Nanobody variants against a Vibrio helix-turn-helix transcriptional regulator

The surface covered by this nanobody lay along the C-terminal helical stretch of a helix-turn-helix transcriptional regulator from Vibrio, and extended over neighbouring strands, loops and the end of an earlier helix. All structures and binding effects described here were inferred by computation, and none was observed in an experiment.

Target sequence: MDRFLKISAVPNHLAISKPTLYRWIAQGKFISPIVFGGNTSIIKESELKEYMSRVVAGENRQTITADIEMKRTKKLLAATH

Starting nanobody: EVQLVESGGGLVQPGRSLTLSCAASGFTLSGRLMGWYRQAPGKQRELVAAINRKQTNYADSVKGRFTISRDNAKNSIYLQMNSLRPEDTALYYCAANPEFKFGFQYWGQGTQVTVSS

In silico complex, binder last:
């Protein structure tokens, strides 16, 4: 199924610094991590793959980020009915 | 400190409309994930609408009747509720993601919506 990546590992995957990653998140240019528990925050591997693929295709990063984050809310909206 | 203040709840007849407001302070809501939750007596709290920089999303039970919107200048979000039904009766909460982590971390006190003859 899908795998989780710790947000702390993402800077190395992107070849950037940790402060740069959080600046991008604040600017809406990268997807916000999910709080998993305690001090651990994650993103899904499939989300990172989609993000990077769309960046390589030349899409606007704020648009990619908004799309991915809104997909997360679909699961919340699909709760008990 | 982050605060969310809901207003606009009340008692309305079935089929009528109501607009809820949520004023945010302690952060700028522009570009942030915001949402409306509701909780009916004896039920779990559920997300009914969400808005981010580009998009909105809705629970199936409210699609076509409810509209979430944002006014960045007033640092507020709104929920326009049309064609209200008795099953929409609930305490409605504004929820915010002001920290750059996904998930709603802050809620307001709630505003009661009662749809009854």
């Amino acid at each position: 199924m899908d795998r989780f990546l710790k947000i702390s590992a993402v800077p190395n995957h992107l070849a950037i610094s940790k402060p740069t990653l959080y600046r991008w998140i604040a600017q809406g240019k990268f997807i916000s991590p999910i709080v998993f528990g305690g001090n651990t925050s994650i993103i899904k591997e499939s989300e990172l793959k989609e993000y990077m693929s769309r960046v390589v295709a030349g899409e606007n990063r704020q648009t990619i980020t908004a799309d991915i984050e809104m997909k997360r809310t679909k699961k919340l909206l699909a709760a008990t009915h | 400190e982050v605060q969310l203040v809901e207003s606009g709840g009340g008692l309305v007849q079935p089929g009528r409309s109501l607009t809820l407001s949520c004023a945010a302070s302690g952060f700028t809501l522009s570009g942030r994930l915001m949402g409306w939750y509701r909780q009916a007596p004896g039920k779990q709290r559920e997300l009914v609408a969400a808005i981010n920089r580009k998009q909105t999303n809705y629970a199936d039970s409210v699609k076509g009747r409810f509209t979430i919107s944002r006014d960045n200048a007033k640092n507020s979000i709104y929920l326009q509720m049309n064609s209200l039904r008795p099953e929409d009766t609930a305490l409605y909460y504004c929820a915010a993601n002001p920290e750059f982590k996904f998930g709603f971390q802050y809620w307001g006190q709630g505003t009661q919506v009662t749809v009854s003859s």

Residues are numbered sequentially along each chain, with no antibody numbering scheme, and CDR1, CDR2 and CDR3 are the nanobody's variable loops. Each round altered the running best, initially the starting nanobody, and was judged against it. Only changes that improved on it were carried forward.

Round 1 changed Phe102 to Asp in CDR3, and the predicted effect was negative. The phenylalanine had rested against target Ser32, Ile34, Glu69 and Arg72, with a backbone hydrogen bond to Pro33. The aspartate variant could not be placed reliably. A short, charged side chain was probably a poor substitute for the ring, particularly near the target's acidic Glu69.

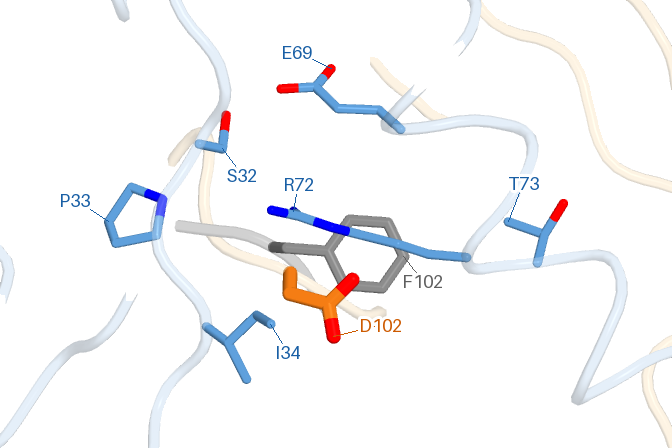
Phe102 to Asp, with the old side chain gray, the new one orange, and target residues including Ile34, Glu69 and Arg72 blue. Only one of the repeated predictions is pictured each time, with dashes for its possible hydrogen bonds; the text follows the consensus of the predictions, so the two can differ.

Round 2 changed Phe100 to Trp, also in CDR3, and this was expected to hurt. Phe100 had lain against target Ile25 and Ala26, whereas tryptophan left the binding arrangement uncertain. Both residues are aromatic, so the larger double ring may simply have been hard to fit.

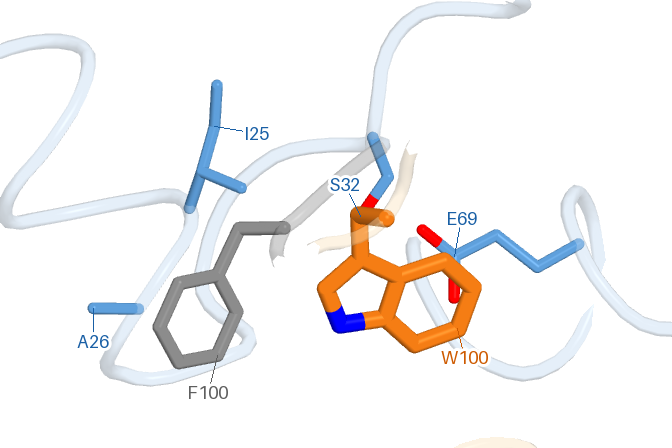
Phe100 to Trp, overlaid on the earlier pose, near target Ile25 and Ala26.

In round 3, Leu33 to Pro in CDR1 was predicted to be strongly deleterious. The leucine had only grazed target Thr73, yet the variant had no dependable placement. So small a contact did not explain the loss. Proline restricts the backbone and may have distorted the binder locally.

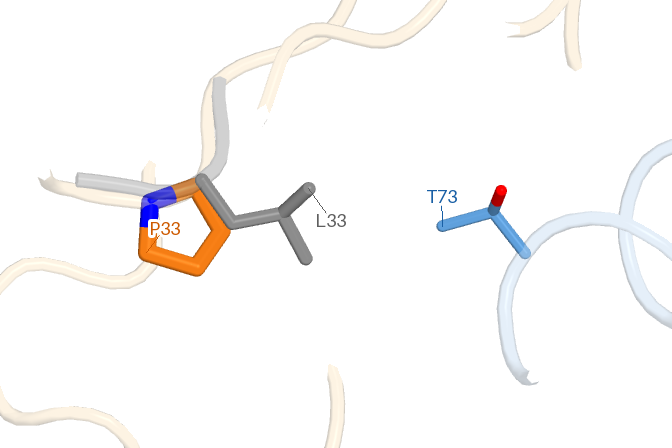
Leu33 to Pro, overlaid on the earlier pose, near target Thr73.

Round 4 changed Ala59 to Leu in CDR2 and was predicted to be neutral. Either side chain merely brushed target Leu77, so the added hydrophobic bulk apparently found little to cover. Alanine was retained.

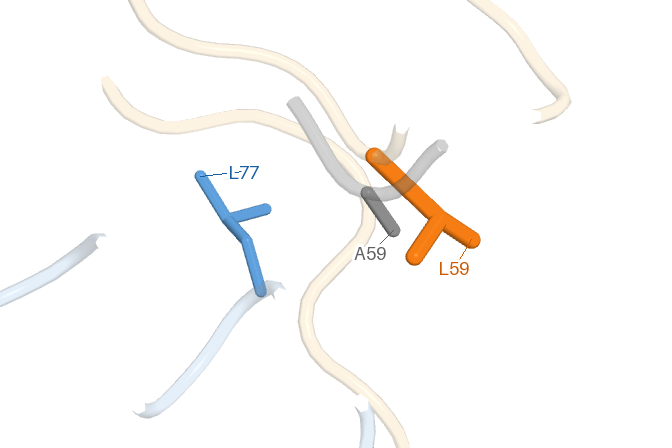
Ala59 to Leu beside target Leu77.

With Phe104 to Leu in CDR3, the round 5 variant was predicted to bind more weakly. The ring had leaned on target Leu76, and no clear complex emerged without it. Leucine is also hydrophobic, which suggested that reach or shape mattered here too.

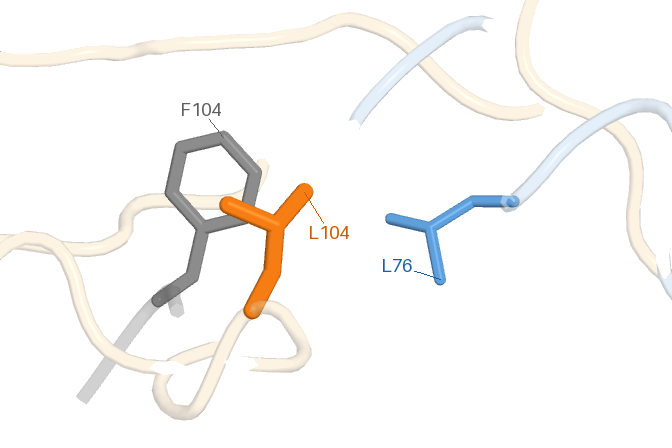
Phe104 to Leu beside target Leu76.

Round 6 changed Lys54 to Phe in CDR2, and the predicted effect was positive. Lysine had contacted target Ala66, while phenylalanine also covered Gln62 and Thr63. A broad ring plausibly suited this helical face better than a flexible, charged chain, even though binder Ala50 lost its contact with target Thr73. This variant became the running best.

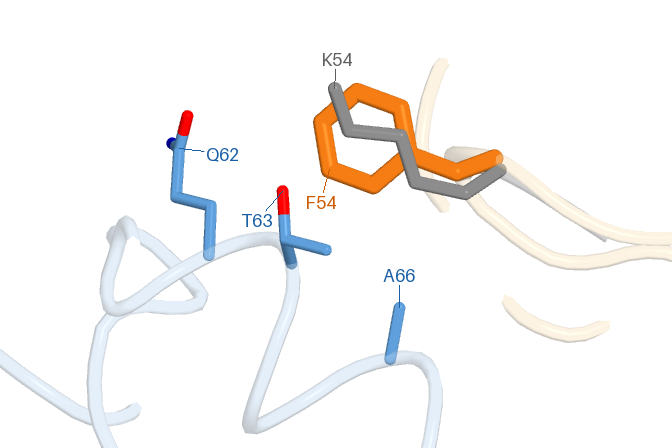
Lys54 to Phe with target Gln62, Thr63 and Ala66.

In round 7, Phe54 to Gln was expected to hurt. Glutamine stayed against target Thr63 and Ala66 and formed a hydrogen bond to Thr63, but lost Gln62. Binder Gln55 also picked up a contact with target Asp67. These gains apparently did not repay the loss of the ring, perhaps because polar groups must give up bonds to water before they bond to a partner.

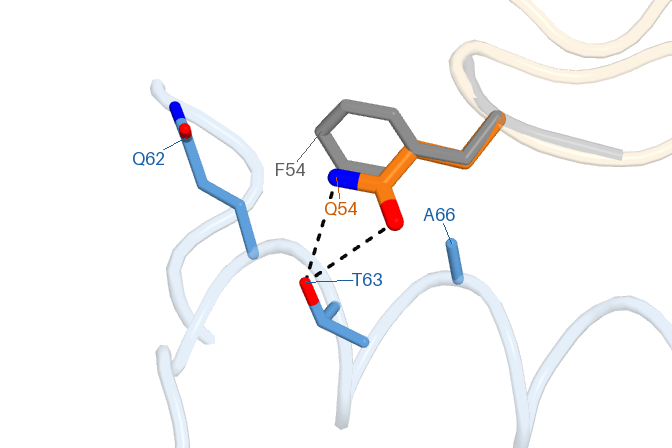
Phe54 to Gln with target Gln62, Thr63 and Ala66.

Round 8 changed Leu33 to His, leaving the nanobody much less likely to bind, by the model. In the running best, this leucine sat against target Thr73, while the histidine variant found no convincing position. Together with the proline result, this suggested a need for leucine's nonpolar shape, possibly to support the binder's own loops.

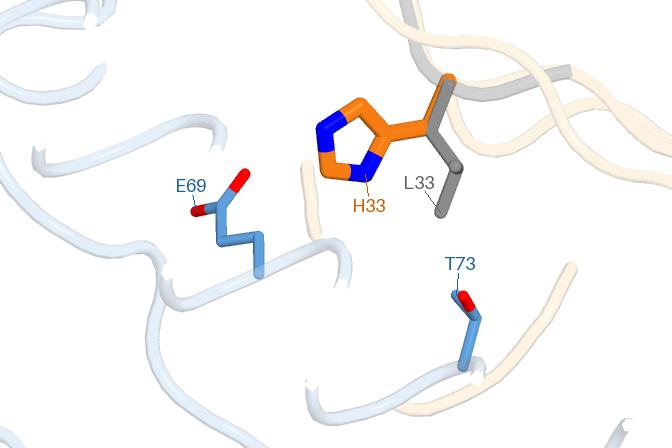
Leu33 to His, overlaid on the earlier pose, near target Glu69 and Thr73.

Asn52 to Arg in CDR2, the change in round 9, was predicted to be deleterious. Asparagine had hydrogen-bonded to the backbone of target Ala66 and fitted against Ala66 and Met70. The arginine complex was too uncertain to interpret, but such a long side chain may have lacked room so close to the helix.

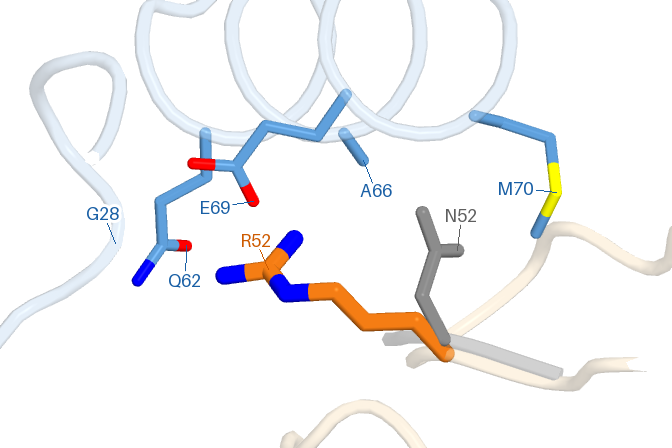
Asn52 to Arg, overlaid on the earlier pose, near target Ala66, Glu69 and Met70.

Round 10 changed Phe102 to Leu, and the predicted effect was strongly negative. Phenylalanine had bridged target Ser32 and Ile34 on one side and the helical Glu69 and Arg72 on the other. Leucine, like aspartate, gave no trustworthy arrangement. Charge alone therefore seemed insufficient to explain this position's sensitivity, and the ring's size and flatness probably counted.

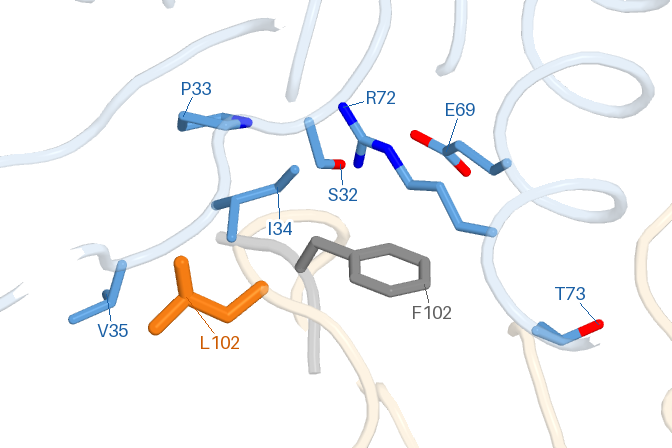
Phe102 to Leu among target Ser32, Ile34, Glu69 and Arg72.

After Gln55 to Gly in CDR2, the round 11 variant was predicted to bind much more tightly. Glutamine had pressed against target Met70, which glycine scarcely reached. The gains lay elsewhere: binder Arg53 now hydrogen-bonded to the backbones of target Ile25 and Phe30 and formed a salt bridge with Glu69. Meanwhile, binder Leu33 lost its packing against target Thr73, and binder Asn52 let go of target Ala66. Glycine has no side chain and permits unusual backbone angles, so it may have let the loop settle where Arg53 could engage. The change was carried forward.

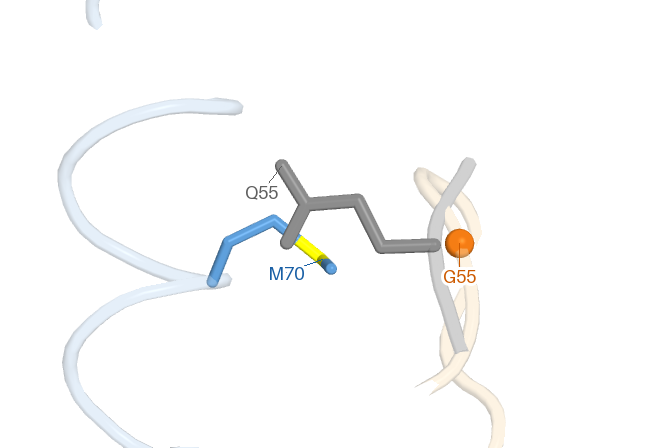
Gln55 to Gly near target Met70, with the old binder overlaid on the new pose.

Round 12 combined Phe100 to Tyr with Phe102 to Leu, and the pair was expected to hurt greatly. By now Phe102 made backbone hydrogen bonds with target Pro33 and Val35 and nestled among Ile34, Arg72, Thr73 and Leu76. Leucine kept only Ile34. At binder position 100, contact with target Ala26 gave way to a backbone hydrogen bond with Val35. Round 10 made the leucine a likely contributor, but the tyrosine's share could not be separated.

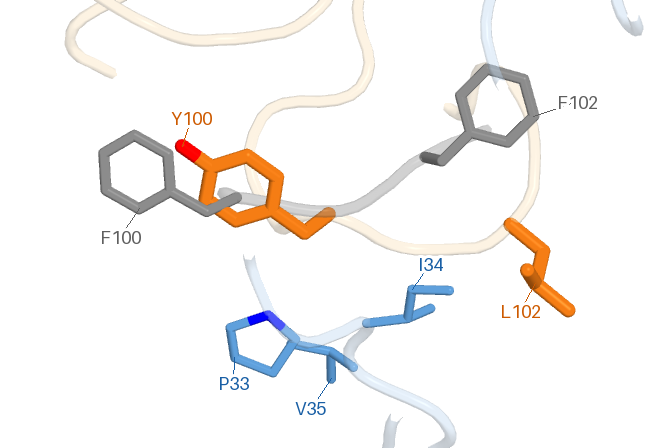
Phe100 to Tyr and Phe102 to Leu near target Pro33, Ile34 and Val35, with the old binder overlaid on the new pose.

Round 13 combined Phe100 to Met with Gln105 to Val, both in CDR3, and was predicted to be beneficial. Methionine lay against target Ile25 where phenylalanine had met Ala26, and valine kept glutamine's contact with target Val35. Binder Lys101 gained packing against target Ser41, and framework Leu47 gained a backbone hydrogen bond to target Thr80. Both new side chains offered plausible nonpolar matches, though neither was tested alone. The pair joined the running best.

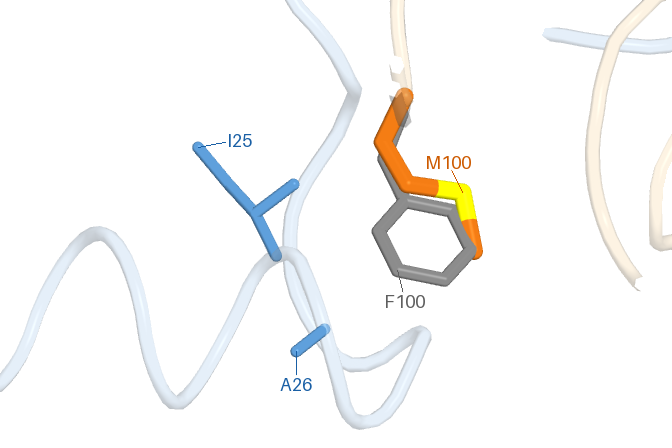
Phe100 to Met beside target Ile25 and Ala26.

Round 14 applied Phe102 to Leu to this background, and the variant was predicted to bind more weakly. The binder shifted: leucine retained target Ile34, Leu76 and the backbone bond to Val35, but traded Pro33, Arg72 and Thr73 for Phe36 and Lys75. Binder Leu33 reached target Leu76, and binder Arg53 bonded to target Ser32. However, binder Leu47 lost its bond to target Thr80, and binder Lys101 lost target Pro33 and its bond to Ser41. The ring seemed to help hold the wider interface in register.

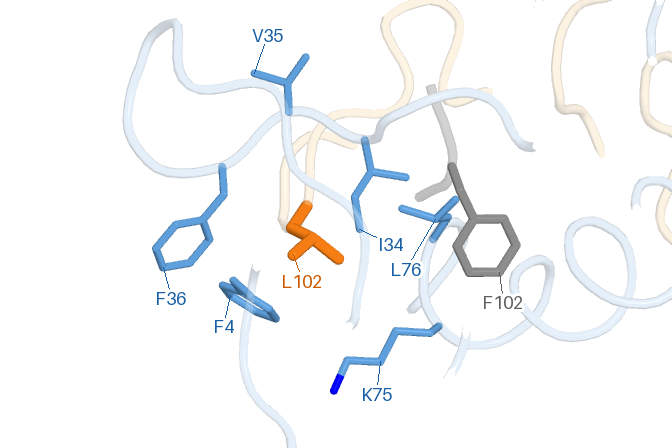
Phe102 to Leu near target Ile34, Phe36, Lys75 and Leu76, with the old binder overlaid on the new pose.

In round 15, Arg53 to Phe and Phe104 to Val together had a strongly negative predicted effect. Phenylalanine could not reproduce arginine's bonds to the backbones of target Ile25 and Phe30 or its salt bridge with Glu69, and valine offered less reach toward target Leu76. The variant's placement was unresolved, and either change or both could have been responsible.

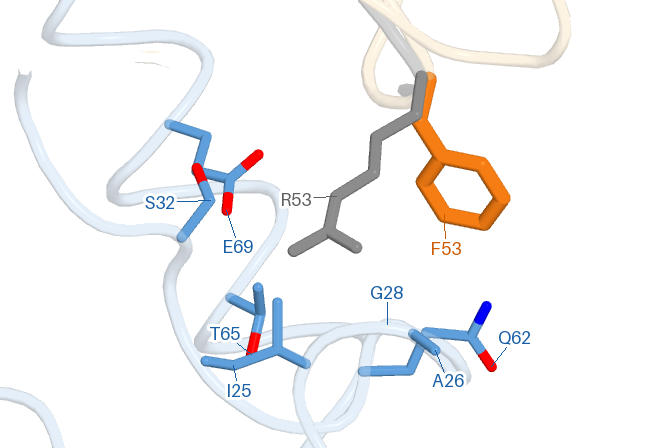
Arg53 to Phe, overlaid on the earlier pose, near target Ile25 and Glu69.

Round 16 changed Lys101 to Phe in CDR3, making the nanobody less likely to bind, by the model. The ring preserved contact with target Pro33 and Val35 but lost both the packing and the hydrogen bond at Ser41. Lysine seemed to suit this mixed patch because it combines a hydrocarbon stem with a polar tip.

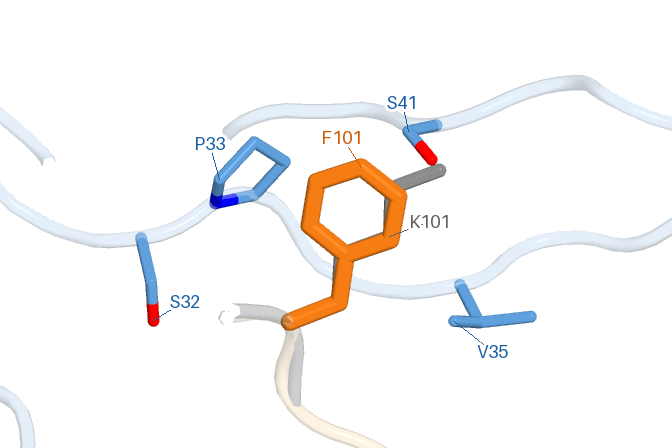
Lys101 to Phe with target Pro33, Val35 and Ser41.

Round 17 paired Asn52 to Leu with Arg53 to Leu and was predicted to be strongly deleterious. Asn52 had by then only skimmed target Glu69, Met70 and Thr73, while Arg53 held its backbone bonds and salt bridge. No reliable complex was obtained. Loss of the arginine's network was a plausible cause, although the paired change could not establish it.

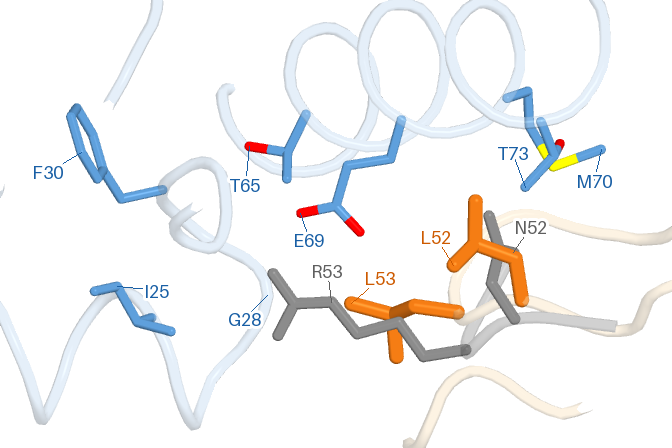
Asn52 to Leu and Arg53 to Leu, overlaid on the earlier pose, near target Ile25, Phe30, Glu69 and Met70.

Round 18 paired Met100 to Gly with Val105 to Ser, and this was expected to hurt. Glycine gave up target Ile25 for a backbone hydrogen bond with Val35, while serine lost valine's contact with Val35 and found no lasting partner. Binder Lys101 also lost target Pro33 and Ser41. New hydrogen bonds from binder Asn52 and Arg53 to the target's Glu69 backbone and Ser32, respectively, did not compensate, nor did binder Phe102 reaching target Phe4. Reduced nonpolar packing may have contributed, but neither change was isolated.

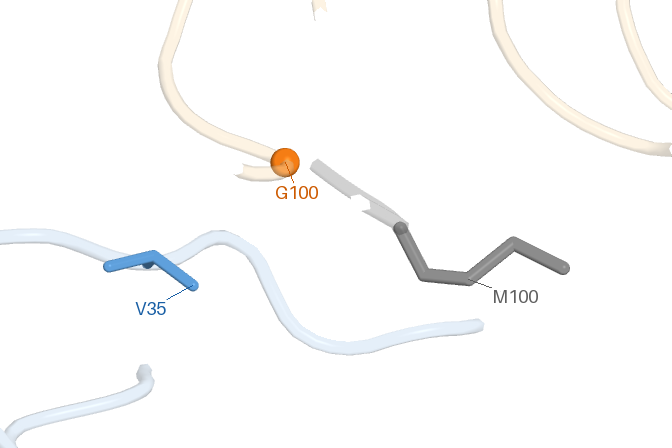
Met100 to Gly near target Val35, with the old binder overlaid on the new pose.

The best design overall came from round 13 and carried Lys54 to Phe, Gln55 to Gly, Phe100 to Met and Gln105 to Val. It was predicted to bind much more tightly than the start, with a confidently modelled interface in which Phe54 lay against target Thr65, Ala66, Glu69 and Met70.

Final nanobody: EVQLVESGGGLVQPGRSLTLSCAASGFTLSGRLMGWYRQAPGKQRELVAAINRFGTNYADSVKGRFTISRDNAKNSIYLQMNSLRPEDTALYYCAANPEMKFGFVYWGQGTQVTVSS

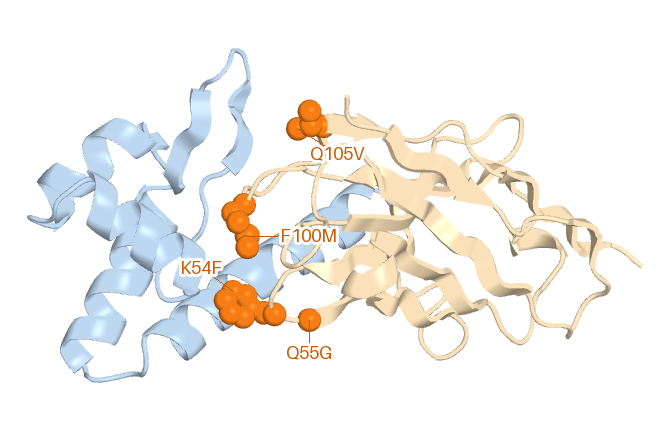
The whole final complex, with the target pale blue, the binder pale orange and side chains that differ from the start as orange spheres.

Against this target, the predictions favored aromatic side chains at particular sites: binder Phe102 between the target's Ile34 strand and its C-terminal helical stretch, Phe104 against target Leu76, and Phe54 on the helical face around target Ala66. They also favored glycine at binder position 55, alongside an Arg53 able to reach the target's backbone and Glu69, and Lys101 for its combination of packing and hydrogen bonding. Met100 and Val105 were favored as a pair, facing target Ile25 and Val35. Binder Glu46, Leu47 and Asn57 completed the interface toward the target's C-terminus but were never varied.

The predictions argued against replacing the three phenylalanines with smaller or polar residues, and against proline or histidine at binder position 33, arginine at 52, tryptophan at 100 and phenylalanine at 101. Both pairs of changes that removed Arg53 were strongly disfavored. Overall, they favored closely fitted nonpolar side chains with the polar links of Arg53 and Lys101 kept intact.